# Reshaping an antibody's interface with a secreted protein

A tyrosine on a loop stands out in the mostly helical site on this target, a secreted protein or possibly one domain of it. The binder is an antibody Fv.

Target sequence: MQTASALARPAHAQRTVDLEAEMAYWRQAHANGRLGRHGFSDYASLLKMGYDVYLAYPRATEAQLYRVLQESYHHLAPSLAVPWDEARWLVRHAWHHLQQSGRSH

Starting Fv: VH: EVQLVQSGAEVKKPGESLKISCKGSGYDFIDYYVGWVRQMPGKGLEWMGIIDPEFSKIRYSPSFQGQVTISADKSITTAYLQWSSLKASDTAMYYCARVNNRLIFDYWGQGTLVTVSS VL: DIVMTQTPLSSPVTLGQPASISCRSSQSLQLVPGINKLSWLQQRPGQPPRLLIYDASTRASGVPDRFSGSGAGTDFTLKISRVEAEDVGVYYCMQNGLLPITFGGGTKVEIK

Predicted structure:
Amino acid sequence: MQTASALARPAHAQRTVDLEAEMAYWRQAHANGRLGRHGFSDYASLLKMGYDVYLAYPRATEAQLYRVLQESYHHLAPSLAVPWDEARWLVRHAWHHLQQSGRSH
Amino acid sequence: EVQLVQSGAEVKKPGESLKISCKGSGYDFIDYYVGWVRQMPGKGLEWMGIIDPEFSKIRYSPSFQGQVTISADKSITTAYLQWSSLKASDTAMYYCARVNNRLIFDYWGQGTLVTVSS
Amino acid sequence: DIVMTQTPLSSPVTLGQPASISCRSSQSLQLVPGINKLSWLQQRPGQPPRLLIYDASTRASGVPDRFSGSGAGTDFTLKISRVEAEDVGVYYCMQNGLLPITFGGGTKVEIK
Repeated sequence: MQTASALARPAHAQRTVDLEAEMAYWRQAHANGRLGRHGFSDYASLLKMGYDVYLAYPRATEAQLYRVLQESYHHLAPSLAVPWDEARWLVRHAWHHLQQSGRSH
Repeated sequence: EVQLVQSGAEVKKPGESLKISCKGSGYDFIDYYVGWVRQMPGKGLEWMGIIDPEFSKIRYSPSFQGQVTISADKSITTAYLQWSSLKASDTAMYYCARVNNRLIFDYWGQGTLVTVSS
Repeated sequence: DIVMTQTPLSSPVTLGQPASISCRSSQSLQLVPGINKLSWLQQRPGQPPRLLIYDASTRASGVPDRFSGSGAGTDFTLKISRVEAEDVGVYYCMQNGLLPITFGGGTKVEIK
């Protein structure tokens, strides 16, 4: 699999992603101080939102995914403590990490 | 299978308190919001609010802010809707629904009929 | 708040014939091309609402293909290609692009 923007994303292949493993990865990254100053619950909400958007629209471009994400962030984020730029950065890295995890090395 | 099972019908008098429940099963409860919707007799649907049960974060419809309390207990996979003092105008059917991060209401409870009369 | 207007209020239909229900929103529900934040719900007599269509045209799991949704922006249509007895009930459009969530007034489909 290529980078997120070059990814050929068959609709059904994305639904087999191990989301528990992705969330465990980000929990570890947070414990190691790699995310930021907010509690993990704030980041976890954004990660769940990001993965839901990514998996729901397997044929959307990354630009389209950001617009869908931004709408969900604006209306549903449980806290605006994590600003949009940081939220967007986090979710982009989550999408790329998901693609790398699904890749044969 | 995904199910939302609501508590049974209630007959109450004005001024009484009430707490009704919505128990989710067949899915990871904390991965979804729970929404509450009112349907007055012979009328359409009105959104009351949603709760993220993982963090107990609530968004109310402006029409219902201060009129009801939405809560959840994730340890028993249950959401609640409660009134401190019922009015006759609260007579309605109340539905809970599972709501995803795109605000899609994909599974609905069977409803709880609340009747408030003198 | 986004106002949702449904027409007709009532749609009596002969068994096996098509039905068409219109929904208009007071502002655009289009988030991106191909994604419009509109759902259709079915409420059979004495039953809770059931999701039929989301994102204007995507059928929910288990919904028969005689139900189809179309439209974009502010104008949306639900079609039932051949009405069956089990399709009797009230149909609601629902916008889920902006809080507060708002519903159309409903369209009653009945067999004449």

Every structure and change in binding here comes from a model that predicts and scores interfaces, with nothing measured. Each mutant is compared with the parent, the best design so far. Numbering is sequential along each chain, and antibody residues are marked heavy-chain or light-chain.

## 1. Heavy-chain I30L/R59E, light-chain V32P

Heavy-chain I30 grazes target K48, heavy-chain R59 hydrogen-bonds to the target's H75 backbone, and light-chain V32 rests against target R67. The mutant scores below the parent. It has no reliable pose, though glutamate could not donate arginine's hydrogen bond.

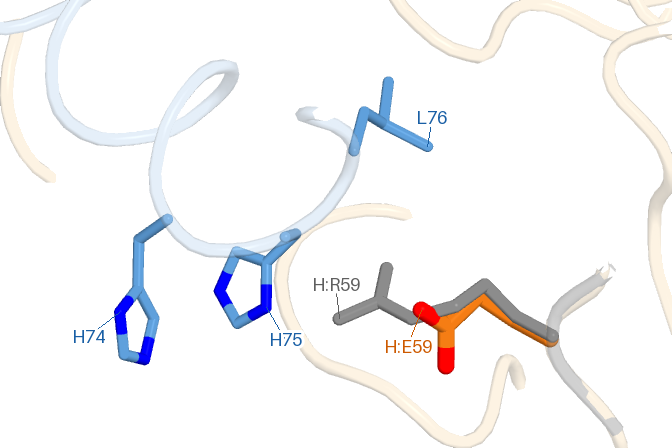
Heavy-chain R59E is overlaid on the parent's pose, with the old side chain gray, the new orange, and target H74, H75 and L76 blue. Dashes in these pictures mark polar contacts in a single prediction; a bond that most other predictions lack is treated as absent in the text.

## 2. Heavy-chain K57E/N101F

Heavy-chain K57 touches target P78, while heavy-chain N101, in CDR-H3, meets target M49 and D52 and bonds through its backbone to S72. Computed binding goes down. The placement is uncertain, but phenylalanine may be too bulky here.

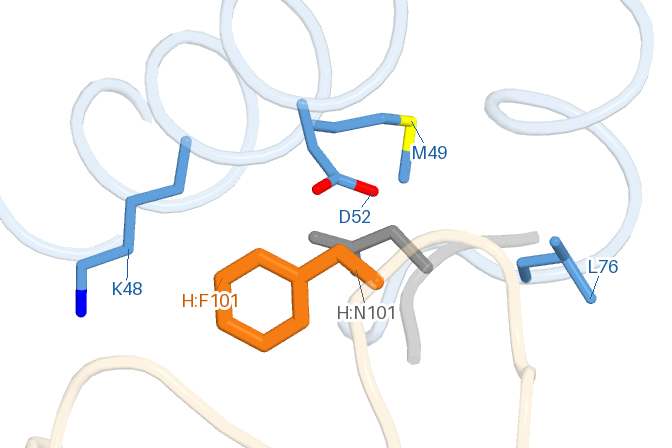
Heavy-chain N101F is shown with target K48, M49, D52 and L76.

## 3. Heavy-chain R102N, light-chain I35F

Heavy-chain R102 forms a salt bridge with target D52, contacts A56 and hydrogen-bonds to Y57, the loop tyrosine, which light-chain I35 also touches. This is a poorer predicted binder. Without a dependable structure, neither swap can be singled out.

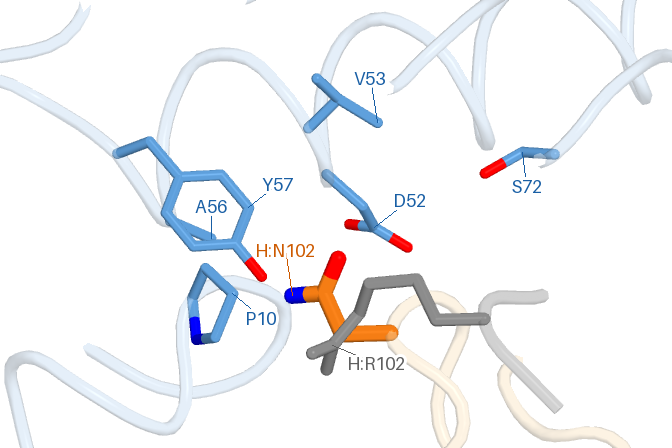
Heavy-chain R102N appears with target D52, V53, A56 and Y57.

## 4. Heavy-chain Y33E, light-chain L31V

Heavy-chain Y33 lies against target L76 and bonds to its backbone; light-chain L31 contacts target V68 and E71. The pair scores below the parent. No pose is trustworthy, but both smaller side chains may give up packing.

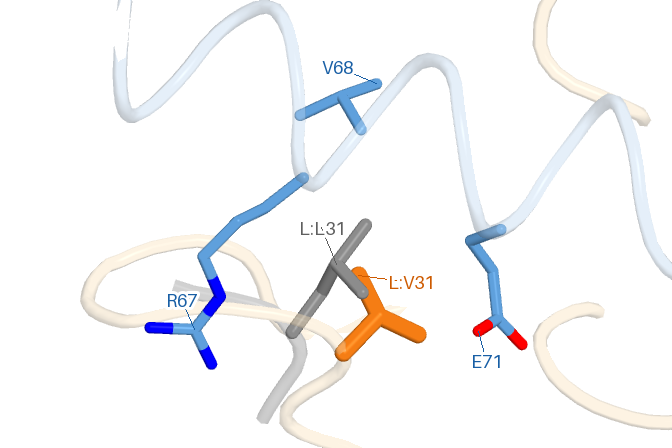
Light-chain L31V is overlaid on the parent's pose beside target R67, V68 and E71.

## 5. Light-chain I35V/L99I

Light-chain I35 leans on target Y57, and light-chain L99 on target H75. Computed binding falls, and the geometry is unresolved. Both swaps keep hydrophobic character, so length or branching may matter.

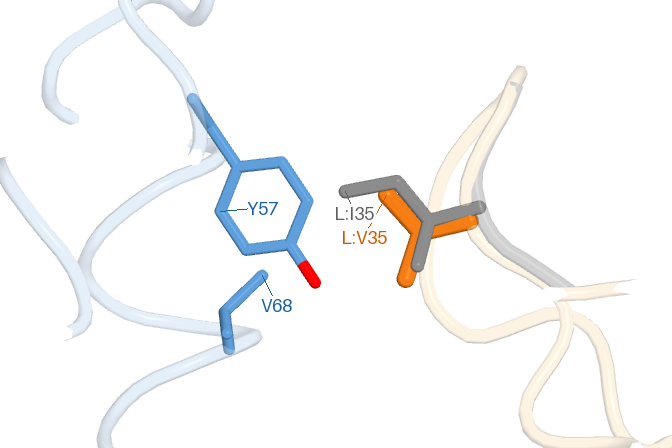
Light-chain I35V is drawn with target Y57 and V68.

## 6. Heavy-chain N101F, light-chain P33Y

Heavy-chain N101 sits against target M49 and D52, while light-chain P33 brushes target Q64. The result is a poorer predicted binder with no settled pose. A second loss involving this phenylalanine casts suspicion on it without isolating it.

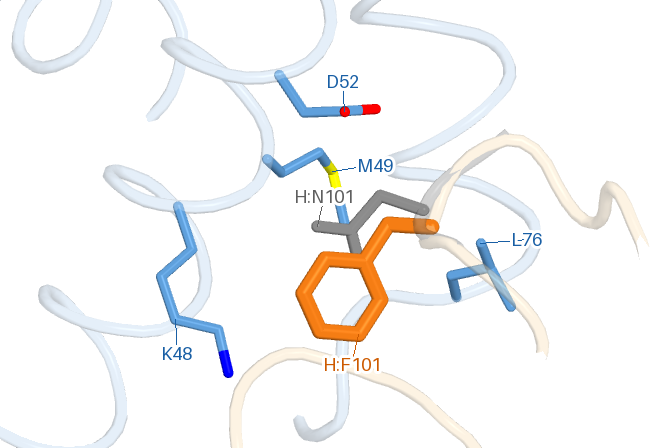
Heavy-chain N101F is superimposed on the parent's pose near target K48, M49 and D52.

## 7. Heavy-chain F55Y/K57W/R59H

These CDR-H2 residues contact target S41, P78 and the H75 backbone, respectively. The mutant scores below the parent. The model cannot place it reliably, so crowding by the new rings is only a guess.

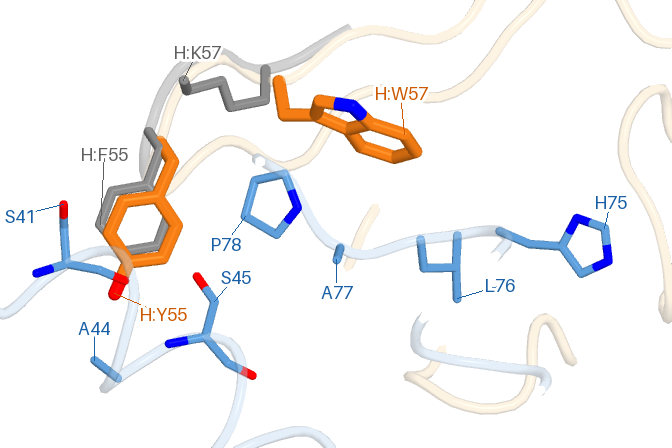
Heavy-chain F55Y/K57W is overlaid on the parent's pose near target S41, S45 and P78.

## 8. Light-chain K37Y/G97H

Light-chain K37 skims target Y57, and the backbone of light-chain G97 hydrogen-bonds to target H75. Computed binding goes down, with no clear structure to explain why. The starting Fv remains the parent.

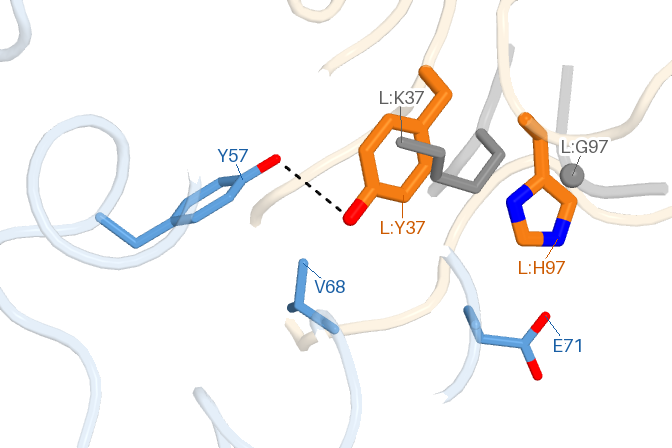
Light-chain K37Y/G97H is shown with target Y57, V68 and E71.

## 9. Heavy-chain R102L, light-chain G97L

Heavy-chain R102 pairs with target D52 and bonds to Y57, while light-chain G97 bonds to target H75. This mutant scores far above the parent and replaces it.

Heavy-chain L102 nestles against target V53 and Y57, and that tyrosine gains a hydrogen bond from light-chain K37 and packing from light-chain D55. Light-chain L97 only grazes target H75, and heavy-chain F55 leaves target S41. The nonpolar patch around V53 plausibly suits leucine better than arginine or the earlier asparagine, since burying polar groups costs their hydration. Still, the two swaps share the credit.

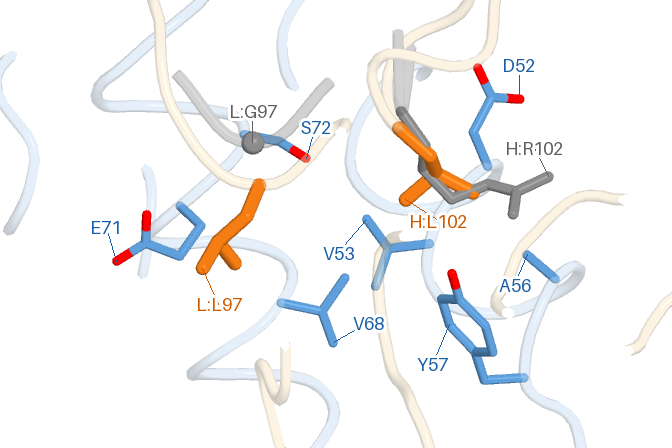
Heavy-chain R102L and light-chain G97L appear with target D52, V53, Y57 and E71.

## 10. Heavy-chain N100S, light-chain L98K

In the new parent, heavy-chain N100 just reaches target L76, and light-chain L98 lightly touches target H75. Computed binding goes up, and both swaps are kept.

Heavy-chain S100 remains marginal, but light-chain K98 lies against target H75, and light-chain L99 gains a backbone hydrogen bond to it. A closer fit of CDR-L3 around the histidine may explain the gain.

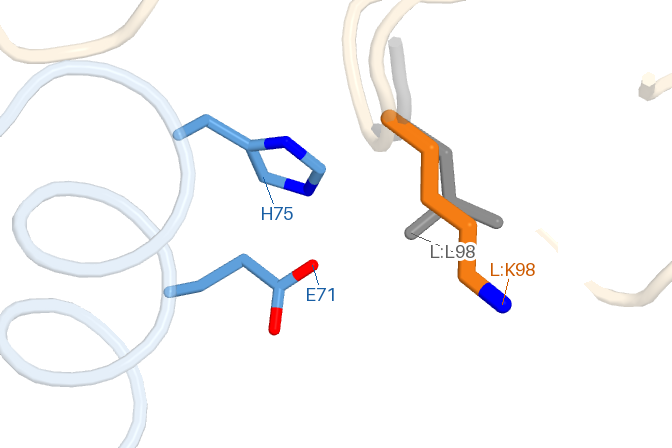
Light-chain L98K is drawn with target E71 and H75.

## 11. Heavy-chain N101Q, light-chain K98H

Heavy-chain N101 touches target M49 and hydrogen-bonds to D52 and S72; light-chain K98 contacts target H75. The mutant is a far poorer predicted binder and lacks a credible pose. Glutamine's extra carbon may misplace the amide, though losing the lysine could also matter.

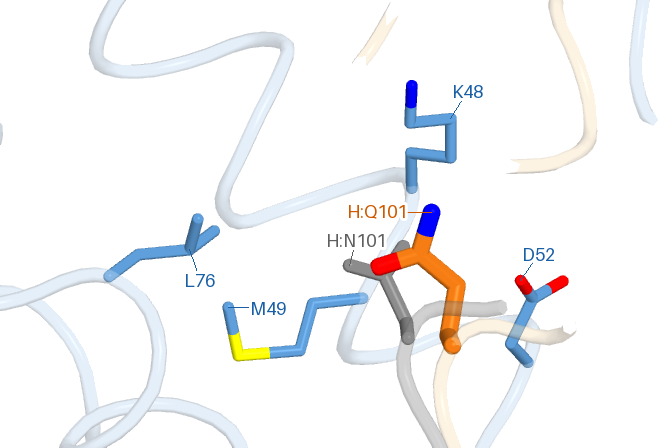
Heavy-chain N101Q is shown with target K48, M49 and D52.

## 12. Heavy-chain D31S, light-chain L97H/K98A

Heavy-chain D31 forms a salt bridge with target K48. Light-chain L97 brushes target E71 and H75, and light-chain K98 rests on that histidine. The combination scores below the parent.

Heavy-chain S31 hydrogen-bonds to target K48, light-chain H97 and A98 make only glancing contacts, and light-chain L99 loses its bond to target H75. The missing charge pair and looser CDR-L3 could both contribute.

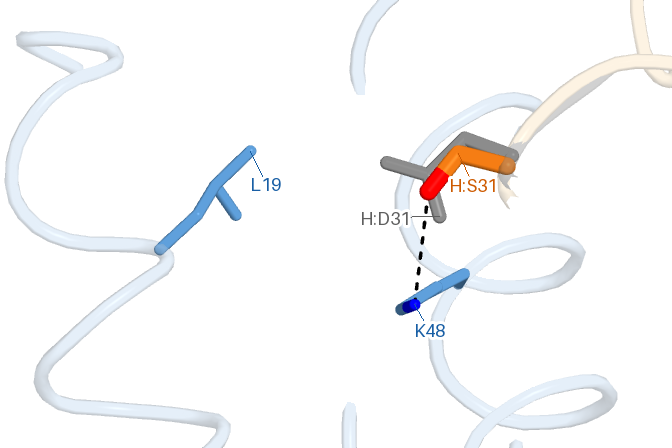
Heavy-chain D31S appears with target L19 and K48.

## 13. Heavy-chain K57I, light-chain V32L

Heavy-chain K57 now has no consistent partner, while light-chain V32 contacts target Q64 and R67. Computed binding drops sharply.

Heavy-chain I57 skims target S45, L76 and S79, and light-chain L32 meets target Q64 and V68. The pose shifts: target K48 trades its salt bridge with heavy-chain D31 for one with heavy-chain E54, which loses its bond to target S45. These mixed changes do not explain so large a drop.

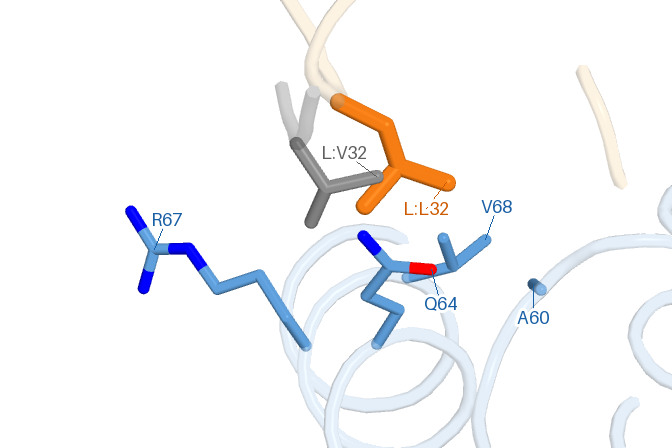
Light-chain V32L is drawn with target Q64, R67 and V68.

## 14. Heavy-chain F55Y, light-chain D55G

Heavy-chain F55 touches target S41 and P78 in this parent. Light-chain D55, in CDR-L2, presses against target Y57 and hydrogen-bonds to it. The mutant scores far below the parent.

Heavy-chain Y55 bonds to target S45 and the S41 backbone, but light-chain G55 makes no lasting contact. Releasing target Y57 is a likely cost, although heavy-chain F55Y also featured in an earlier loss.

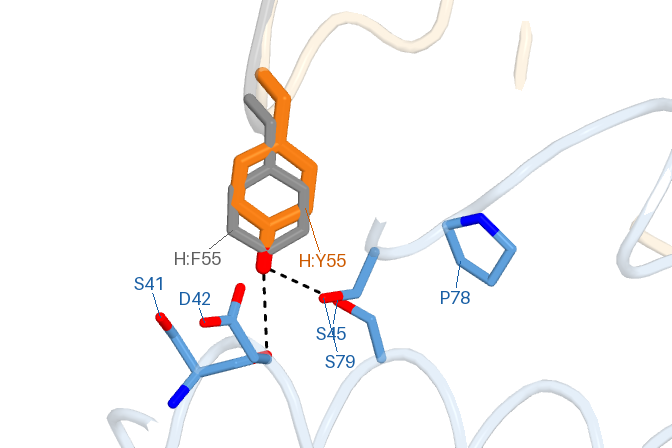
Heavy-chain F55Y is shown with target S41, S45 and P78.

## 15. Heavy-chain D31L/Y33L, light-chain P33Y

Heavy-chain D31 pairs with target K48, heavy-chain Y33 rests on target L76, and light-chain P33 grazes target Q64. This is a better predicted binder, and all three swaps carry forward.

Heavy-chain L31 reaches target L19, while the other two new residues lack stable contacts. The pose shifts, shedding hydrogen bonds to target S45, S72 and H75. Heavy-chain I30 gains a backbone bond to target K48, and heavy-chain D28 meets the like-charged target E20. The leucine pairing may help, but its effect cannot be separated from the repositioning.

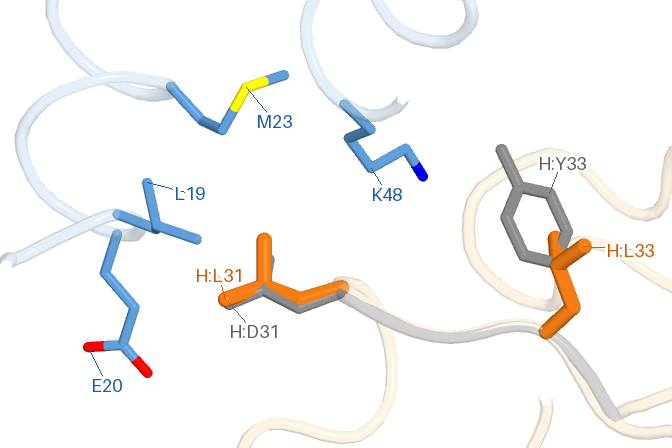
Heavy-chain D31L/Y33L appears near target L19, E20, M23 and K48, with the old binder overlaid on the new pose.

## 16. Light-chain V32Y/Y54L

Light-chain V32 contacts target R67, V68 and E71; light-chain Y54, in the framework, has no regular partner. Computed binding is essentially unchanged, so the parent stays.

Light-chain Y32 lies across target Q64, R67 and V68 and hydrogen-bonds to R67, while light-chain L54 remains disengaged. The tyrosine may simply exchange comparable contacts.

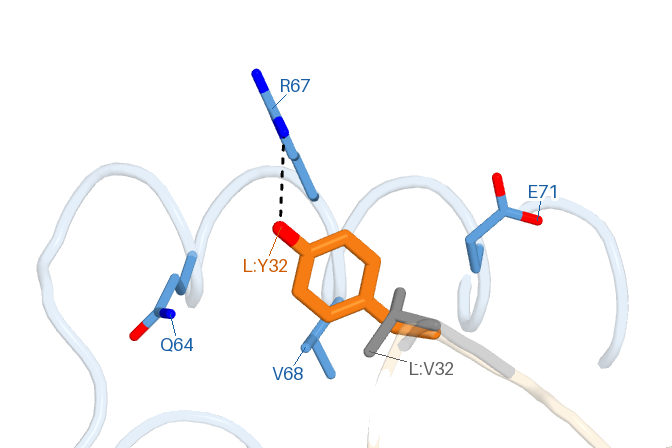
Light-chain V32Y is drawn with target Q64, R67, V68 and E71.

## 17. Heavy-chain N101E/L102W, light-chain Y54P

Heavy-chain N101 touches target K48 and M49 and bonds to D52 through both side chain and backbone. Heavy-chain L102 contacts target D52 and V53, and light-chain Y54 has no steady partner. The mutant scores far below the parent.

Heavy-chain E101 loses the side-chain bond to target D52. Heavy-chain W102 spreads over target M49, V53, Y57 and V68 and bonds to S72. Light-chain P54 brushes target R9, and neighbouring light-chain D55 loses its bond to target Y57. Charge repulsion near target D52, tryptophan's bulk or distortion by proline could each outweigh the added packing.

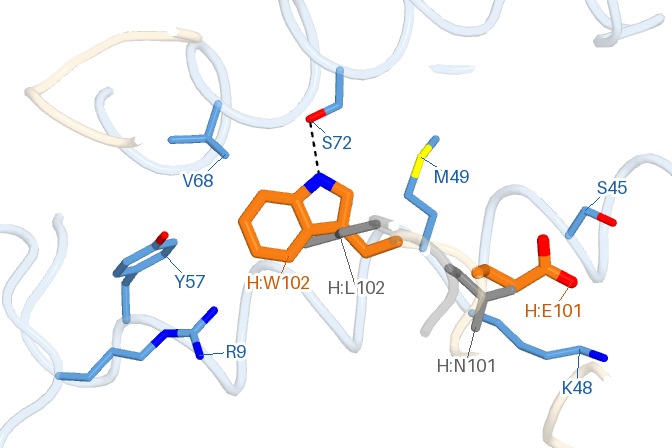
Heavy-chain N101E/L102W is shown with target K48, M49, Y57 and S72.

## What the target wants

The best design is mutant 15, a far better predicted binder than the start. It carries heavy-chain D31L/Y33L/N100S/R102L and light-chain P33Y/G97L/L98K.

Final Fv: VH: EVQLVQSGAEVKKPGESLKISCKGSGYDFILYLVGWVRQMPGKGLEWMGIIDPEFSKIRYSPSFQGQVTISADKSITTAYLQWSSLKASDTAMYYCARVSNLLIFDYWGQGTLVTVSS VL: DIVMTQTPLSSPVTLGQPASISCRSSQSLQLVYGINKLSWLQQRPGQPPRLLIYDASTRASGVPDRFSGSGAGTDFTLKISRVEAEDVGVYYCMQNLKLPITFGGGTKVEIK

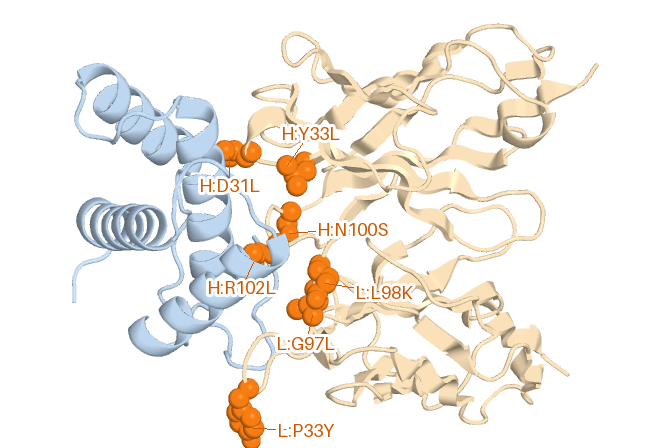
The final complex shows the target in pale blue and the binder in pale orange, with changed side chains as orange spheres.

In CDR-H3, the predictions favor a short, neutral amide at heavy-chain 101 to bond with target D52, followed by leucines against target V53 and L76. Target Y57 is held by hydrophobic light-chain I35 and a hydrogen bond with light-chain D55. Target H75 is met by the long side chains of light-chain L97 and K98.

Around this core, acidic heavy-chain D52 and E54 pair with target K48, the glutamate also reaching target R27. Nonpolar side chains complete the modelled interface: heavy-chain L31 on target L19, heavy-chain F55 on target F40, S41 and A44, and light-chain L31 and V32 along the helix bearing target E71.

The predictions disfavor mutants that enlarge heavy-chain N101, remove light-chain D55 or replace light-chain K98, and extra contacts alone do not ensure a higher score. Because every swap comes with others, these preferences remain inferences.